# Minibinder design against a GLPGLI family protein

The target is a GLPGLI family protein from Bacteroidales.

Target sequence: MKYLLSVIAILWGINVYAQLSPAPQGLDNYKCIDTTRFEIHYSFKFKNHSSQKQYNEDRRVIQVGRSVIKDYSEIIYHYDSLATENFKKGLSTSNNPNITYPCEIYSYPLEKRRHEKYRMILNAGVLCYPSMWEDLNWTYSLDETMVLYNYTCNKATTKYAGREYTAWYTLDVPISYGPYKFFGLPGLIIKIEESTGMYIWEMYSLSVSATPIHIYQYEKEQKCTEESAARTIHRMMTTPMTFLSSAGSRVLVRQNDGSFGSPAKDEKGMPYEPIELR

Starting binder: DDDEDEEIARKVLAAVDANEDGGVVDLSSLDVSAVVAAAPDEDEDEDGVKTVTWTFRFRDRDGKRHRVVVITIRFRDDDGDHVINHVVNLR

In silico complex, binder last:
């Protein structure tokens, strides 16, 4: 009894999302869908709800190809790479201990279409869905400039999916693609942030590359609509143990007497605010 | 089906419990064709509590594939060092 309460308190007293990270995926099944022309790296600081005090920190890789722009987590890819090697050797592997943004985004600007793969917690699988293409309406502040990382930057703002964003972009690098879904500026985004401070991308590397752009086939991919994915993610993020019990995974919590119980009993909701509102 | 899941979980946890130092995890007691081992990467939080999440992938003797996730919690209190292997996620 005391130990069960202590384990629950330890889980709630430490970052629950880090403990419930998606299990890493093997990288052996893939298609090459394009060849990279250049590669842009952004630090990504984000919060999963407005009362969160510490930022979660991810690193995003943007591969810009001839027809596709792929945005993925370098951190998640690192753990997938380790898992791929470990699985070849018949070894277990560690899950990503970080809270990262578990969405992999494929944008096709000439076709105005987008596809997303969102990793669910533990063994729950991967949501795969087309997402709405929306051309952004940028408002330019041509009289506001700043130097960031040795680039002279201009300011633009946009409203997207219920949030306001400020971008600092440089005309010195005429690349109209950016992190996440922030396309259409006449120069490279050096920094973009959400008006209340929940999401901050900062560029830290730009390079010419000729590496293949892969789309991977993951274990337990689940095709769905964007709307269904949003509802599923909300349940997963607010009541993760209840979600796991209902999602076709089996979750067992070892009791003091050696029996197994359900972690979903009496689960209280956790705060969560998605990046896209409405 | 539920009894099988609990037996797999019990065996994996017993193997992980026996590997108290975080070295190689021997799954031979599960009558499977593979030994799964990893030294976990550990990050310590501010309270001296470490959590490691393990993913095990193996085949049983029937050739059925299994994927098992275990959460290991390591902490120190007045009584010494403690390791708890607690949450098992299957399928």

Every structure and binding outcome described here is a computational prediction, not a measurement.

## Helix 1 and the strand 5 pairing

The first variant makes the mutations L13Q/V52S in the starting binder, which is the initial template. L13, on helix 1, rests against target R254 and F260, while binder V52, on strand 3, has no consistent contact with the target. With these mutations, the binder's hold is predicted to loosen drastically. The variant cannot be placed reliably on the target, so its contacts are unknown. Glutamine may be too polar to cover the F260 ring, and serine may weaken the binder's own sheet. The template is unchanged.

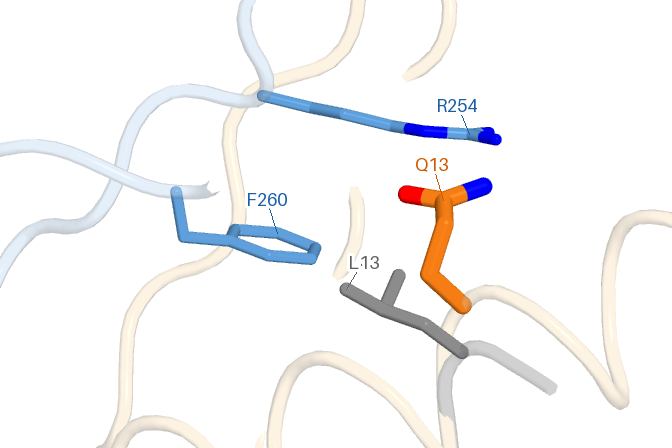
L13Q beside target R254 and F260, with the old side chain in gray, the new one in orange and target residues in blue. Each close-up shows one of several predicted models, with close polar atoms joined by dashes; the text counts only contacts that most of the models share.

Next comes R61A/H86Y/N89F. R61 is a loop residue outside the interface. On strand 5, H86 pairs its backbone with target R254, and N89 lies against target L122, N123 and V251, hydrogen bonding to N123 and R250. The prediction classes this variant as affinity-enhancing, and it becomes the template.

A61 stays uninvolved, Y86 settles against target M241 and V253, and F89 contacts target R250 and L252 while pairing with the R250 backbone. Binder N85 takes over the pairing with R254, and strand 3 gives up its backbone bonds to target T93 and N95. Strand 5 appears to slide by one residue, plausibly because this gives both aromatic rings a nonpolar surface to lie on, though no single mutation can be credited.

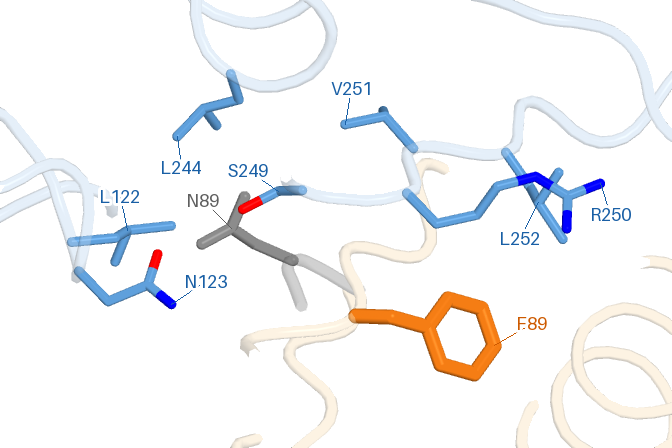
N89F with target L122, N123, R250, V251, L252 and their neighbors.

D5W/R10W places two tryptophans on helix 1, where D5 forms a salt bridge with target R250 and R10 leans on target F260. With both in place, predicted binding is weaker than for the template, and the pair is dropped. W5 still touches R250 and W10 touches F260, but the binder shifts, and neither position 5 nor binder E6 keeps its salt bridge to R250. The bulky rings may unseat the helix while thinning the negative charge around that arginine.

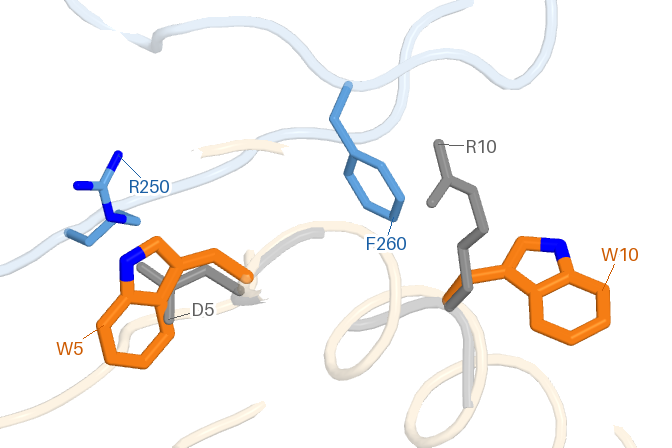
D5W and R10W with target R250 and F260.

In A9D/I84V, the helix residue A9 starts out against target F260, and I84 on strand 5 only grazes target V253. Modelled binding under these mutations is impaired, so the template stands. The binder docks differently, with D9 making no lasting contact and V84 meeting target R250. A likely cause is the cost of burying a carboxylate against an aromatic ring, although I84V may contribute.

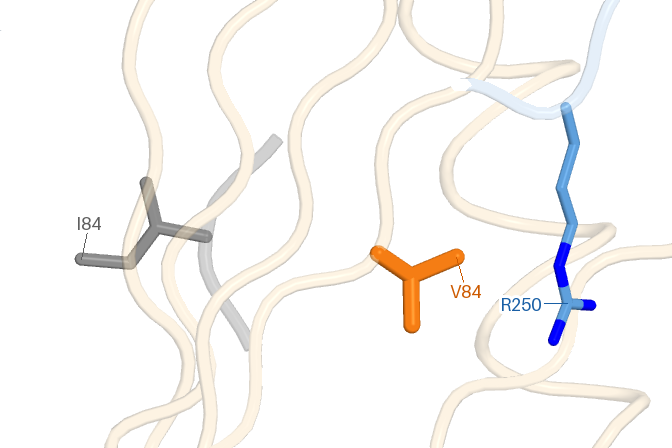
I84V near target R250, with the old binder superimposed on the new pose.

D17F/E46R/N85H alters two partners of target R254: D17 on helix 1 forms a salt bridge with it, and N85 hydrogen bonds to it as well as pairing with its backbone. The binder's loop residue E46 brushes target K53 and Q54. The combination is expected to leave affinity about the same and is not carried forward. F17 and H85 both lie against R254, the backbone pairing survives, and R46 skims target S51. Packing along the arginine, together with a new contact between binder I71 and target L20, may offset the salt bridges lost at binder positions 17 and 6.

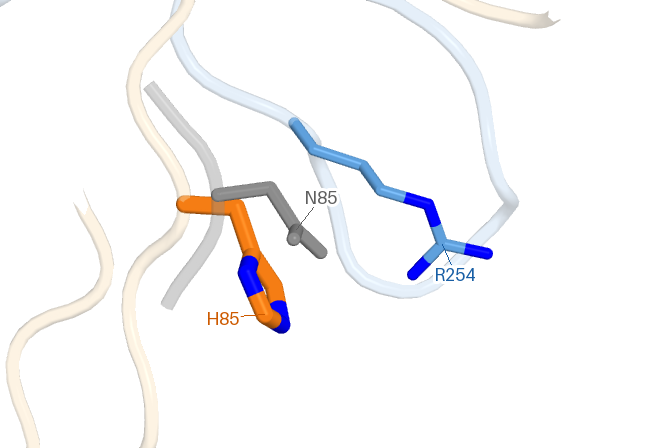
N85H beside target R254.

D2M/F75Y replaces D2, another helix residue salt-bridged to target R250, and F75, a strand 4 residue with no regular target partner. Against the template, it likely ties on predicted binding, and neither mutation is kept. M2 stays against R250, and Y75 just reaches target K268. Binder E6 also loses its bridge to R250, which suggests that this arginine does not need all its acidic partners at once.

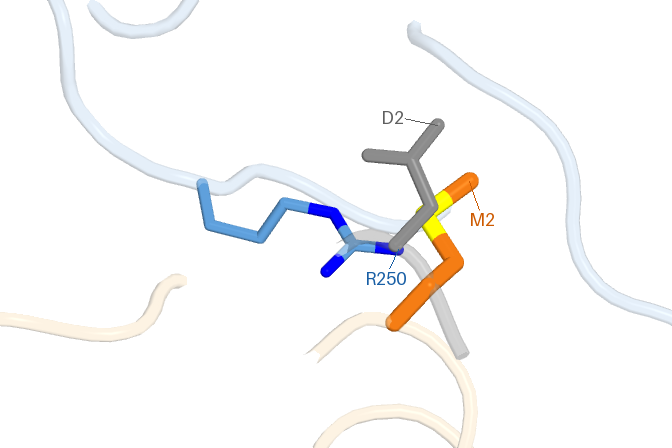
D2M beside target R250.

## The sheet and the target's N-terminal segment

E46D/V49R/Y86V changes E46, in light contact with target K53 and Q54; V49, on strand 3 and outside the interface; and Y86, which covers target M241 and V253. When all three mutations are present, the binder's grip is predicted to loosen, so they are discarded. The binder shifts, D46 has no stable partner, and R49 meets target I14. V86 keeps M241 and V253 and adds target L11. The contacts alone do not explain the loss, though valine may fill this hydrophobic patch less fully than tyrosine.

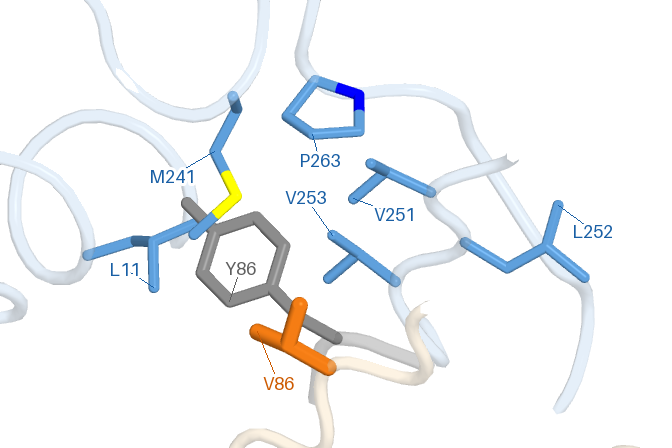
Y86V with target L11, M241, V253 and nearby residues.

T51Y/T53Y enlarges two strand 3 threonines that touch target Q19, with T53 also hydrogen bonding to it. The variant is computed to be affinity-neutral, and the template keeps its threonines. Y51 reaches target M270, and Y53 spreads over target Y17, Q19 and L20. The wider packing may only compensate for the lost hydrogen bond and a shift that breaks the bridge between binder E6 and target R250.

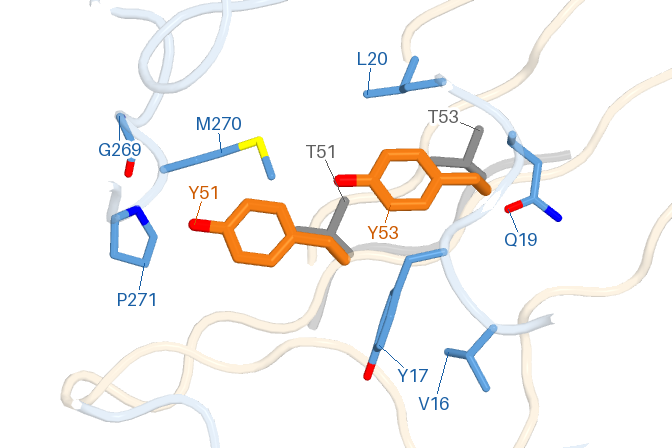
T51Y and T53Y with target residues including Y17, Q19, L20 and M270, the old binder overlaid on the new pose.

D17E/F75E lengthens the helix acid that pairs with target R254 and puts a charge at F75, which has no persistent target contact. With these mutations in place, predicted binding is stronger than for the template, and both are carried forward. E17 retains the salt bridge, and E75 lies against target I10. Binder E46 gains a hydrogen bond to the backbone of target K53, and binder I84 meets target L11, while binder N85 keeps only its backbone pairing with R254. Glutamate may reach the arginine more comfortably, or it may suit position 75 better than a hydrophobic ring; the two effects cannot be separated.

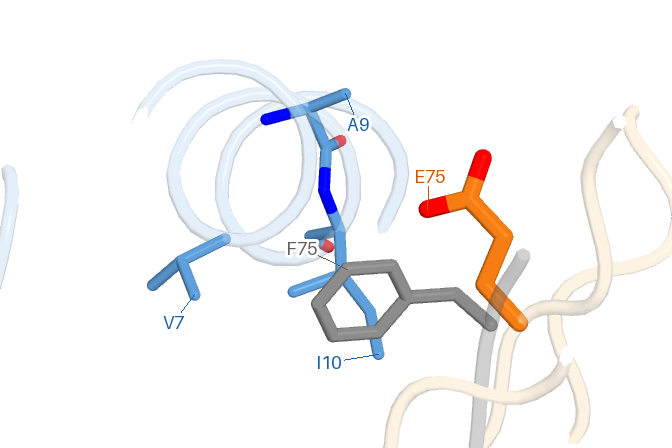
F75E with target V7, A9 and I10.

On this new template, D41A/D43A removes two acids from strand 2. D41 touches target P97, and D43 makes glancing contact with target A18 and Q19. Predicted binding under the pair is improved, and the variant becomes the template. The A41 backbone hydrogen bonds to Q19, A43 sits against target N15, and binder R91 gains a backbone hydrogen bond to target S249. Small neutral side chains probably let the strand approach this uncharged stretch without the cost of stripping water from carboxylates.

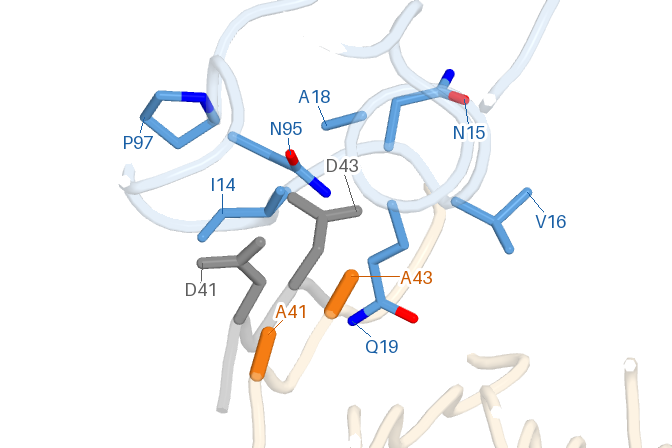
D41A and D43A with target residues including N15, A18, Q19 and P97.

## The binder's C-terminal loop, helix and sheet

V69T/L90D alters V69, a strand 4 residue outside the interface, and L90, which lies in the C-terminal loop against target L122 and N123. The pair is expected to lower affinity sharply and is rejected. No dependable bound arrangement emerges, so there are no new contacts to inspect. Aspartate may be poorly suited to the target leucine, and threonine may disturb the binder's own packing.

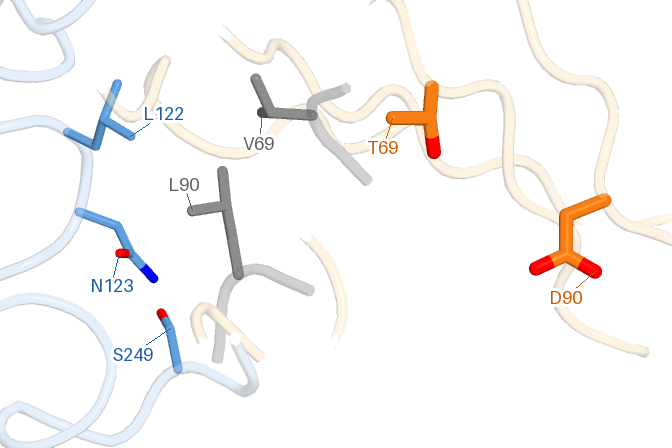
L90D and V69T with target L122, N123 and S249, the variant superimposed on the template's pose.

E6L/T51W changes E6 on helix 1, which bridges to target R250 and touches F260, and T51 on strand 3, which contacts target Q19 and hydrogen bonds to it through the backbone. Against the template, it likely loses on predicted binding, and it is not kept. L6 lies against target L252 and F260, and W51 spans target V16, Q19, L20, M241 and M270. However, the binder shifts: its T53 no longer packs against Q19, and its R91 lets go of target G248 and S249. The added hydrophobic surface seems not to repay the polar contacts it displaces.

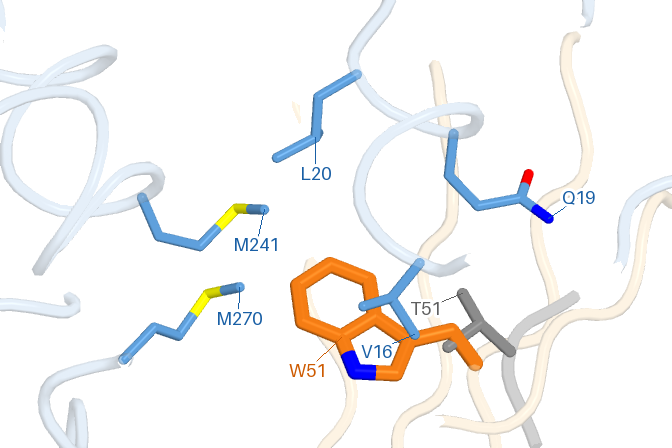
T51W among target V16, Q19, L20, M241 and M270.

S33T/L90D combines a conservative change at S33, a loop residue with no target partner, with replacement of the leucine resting on target L122 and N123. With both present, the binder's hold is predicted to loosen, and the template stays. T33 remains uninvolved. D90 keeps both neighbors and adds a hydrogen bond to the N123 backbone, but the binder moves, and its A41 and T51 lose their bonds to target Q19. L90D is the likelier cause, since the new bond may not pay for burying a charge.

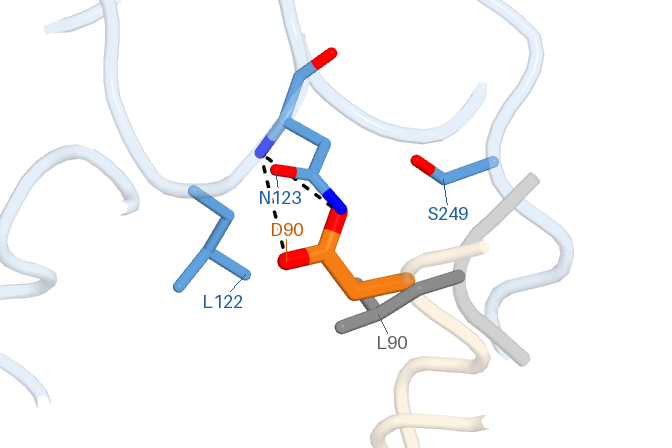
L90D with target L122, N123 and S249.

E44V/L90D pairs the same change beside target L122 and N123 with one at E44, a strand 2 residue that brushes target N15. The prediction classes it as strongly affinity-reducing, and it is set aside. The binder adopts a different pose, in which D90 forms a salt bridge with target R254 and V44 has no settled contact. This again suggests that aspartate fits the leucine's site poorly, and that a new salt bridge need not make up for leaving the original pose.

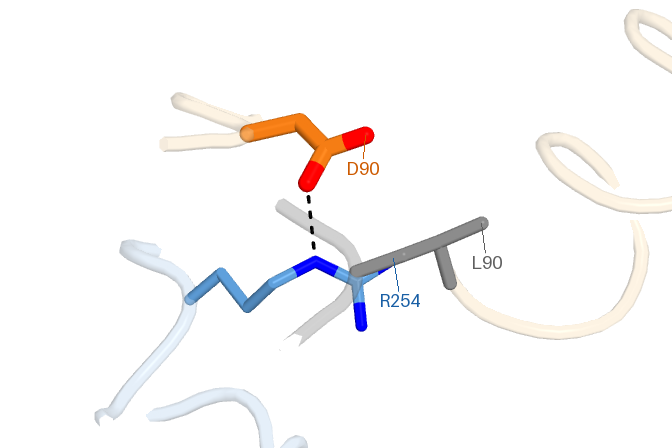
L90D near target R254, with the old binder overlaid on the new pose.

E44V/V69T leaves binder L90 intact, changing only E44, at the edge of target N15, and the noncontacting V69. With these two in place, predicted binding is weaker than for the template, which is retained. V44 still only skims N15, and T69 stays out of the interface. Binder I73 and I84 gain contact with target L11, while binder A41 loses its bond to target Q19, perhaps through a subtle change in the sheet. Because this pair carries a cost of its own, the large losses with V69T/L90D and E44V/L90D cannot be assigned to L90D alone.

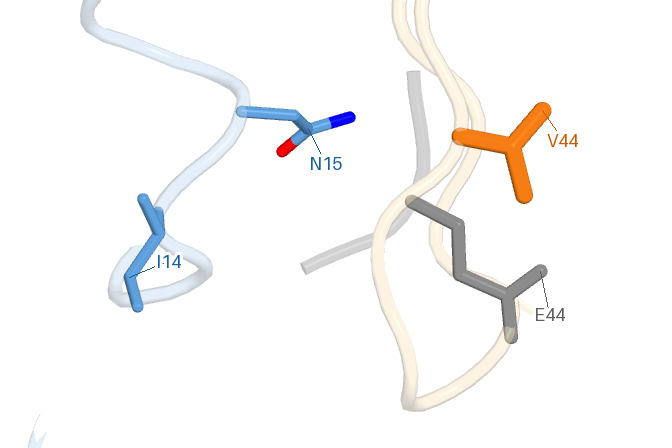
E44V with target I14 and N15.

## The whole interface

The best design carries D17E/D41A/D43A/R61A/F75E/H86Y/N89F. It is predicted to bind far better than the starting binder, and its interface is modelled with confidence.

Final binder: DDDEDEEIARKVLAAVEANEDGGVVDLSSLDVSAVVAAAPAEAEDEDGVKTVTWTFRFRDADGKRHRVVVITIRERDDDGDHVINYVVFLR

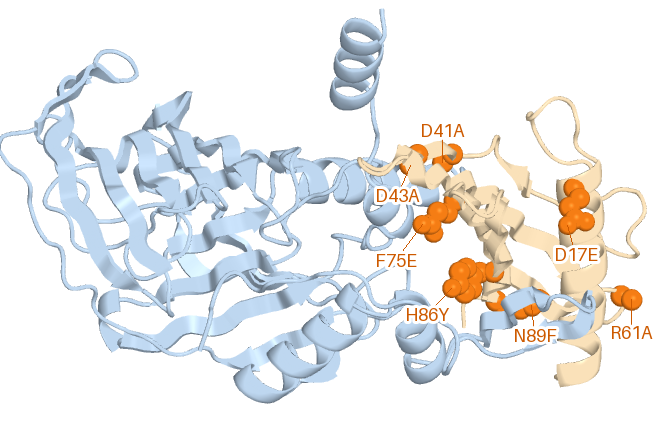
The final complex, with the target in pale blue, the binder in pale orange and side chains that differ from the start as orange spheres.

The predictions favor a binder whose strand 5 pairs with the target backbone, matching binder N85, V87 and F89 to target R254, L252 and R250. Aromatic residues suit binder position 86, against target M241 and V253, and position 89, along R250. At binder position 90, leucine is preferred to aspartate beside target L122 and N123.

On helix 1, the favored arrangement covers target F260 with a small A9, a nonpolar L13 and the side chain of R10. Acids flank this patch, with binder D2, D5 and E6 facing target R250 and binder E17 facing target R254, although some of these salt bridges can be traded for packing. Near target N15 and Q19, the predictions favor small neutral residues at binder positions 41 and 43, and threonines suffice at 51 and 53.

Since the mutations come in groups, the cautions for individual positions are inferences. The predictions argue against charged or polar replacements at binder positions 9, 13 and 90, paired tryptophans at 5 and 10, and shrinking position 86. They also discourage adding bulk merely to gain contacts, or treating sheet positions such as 44 and 69 as free to change because they have little contact with the target.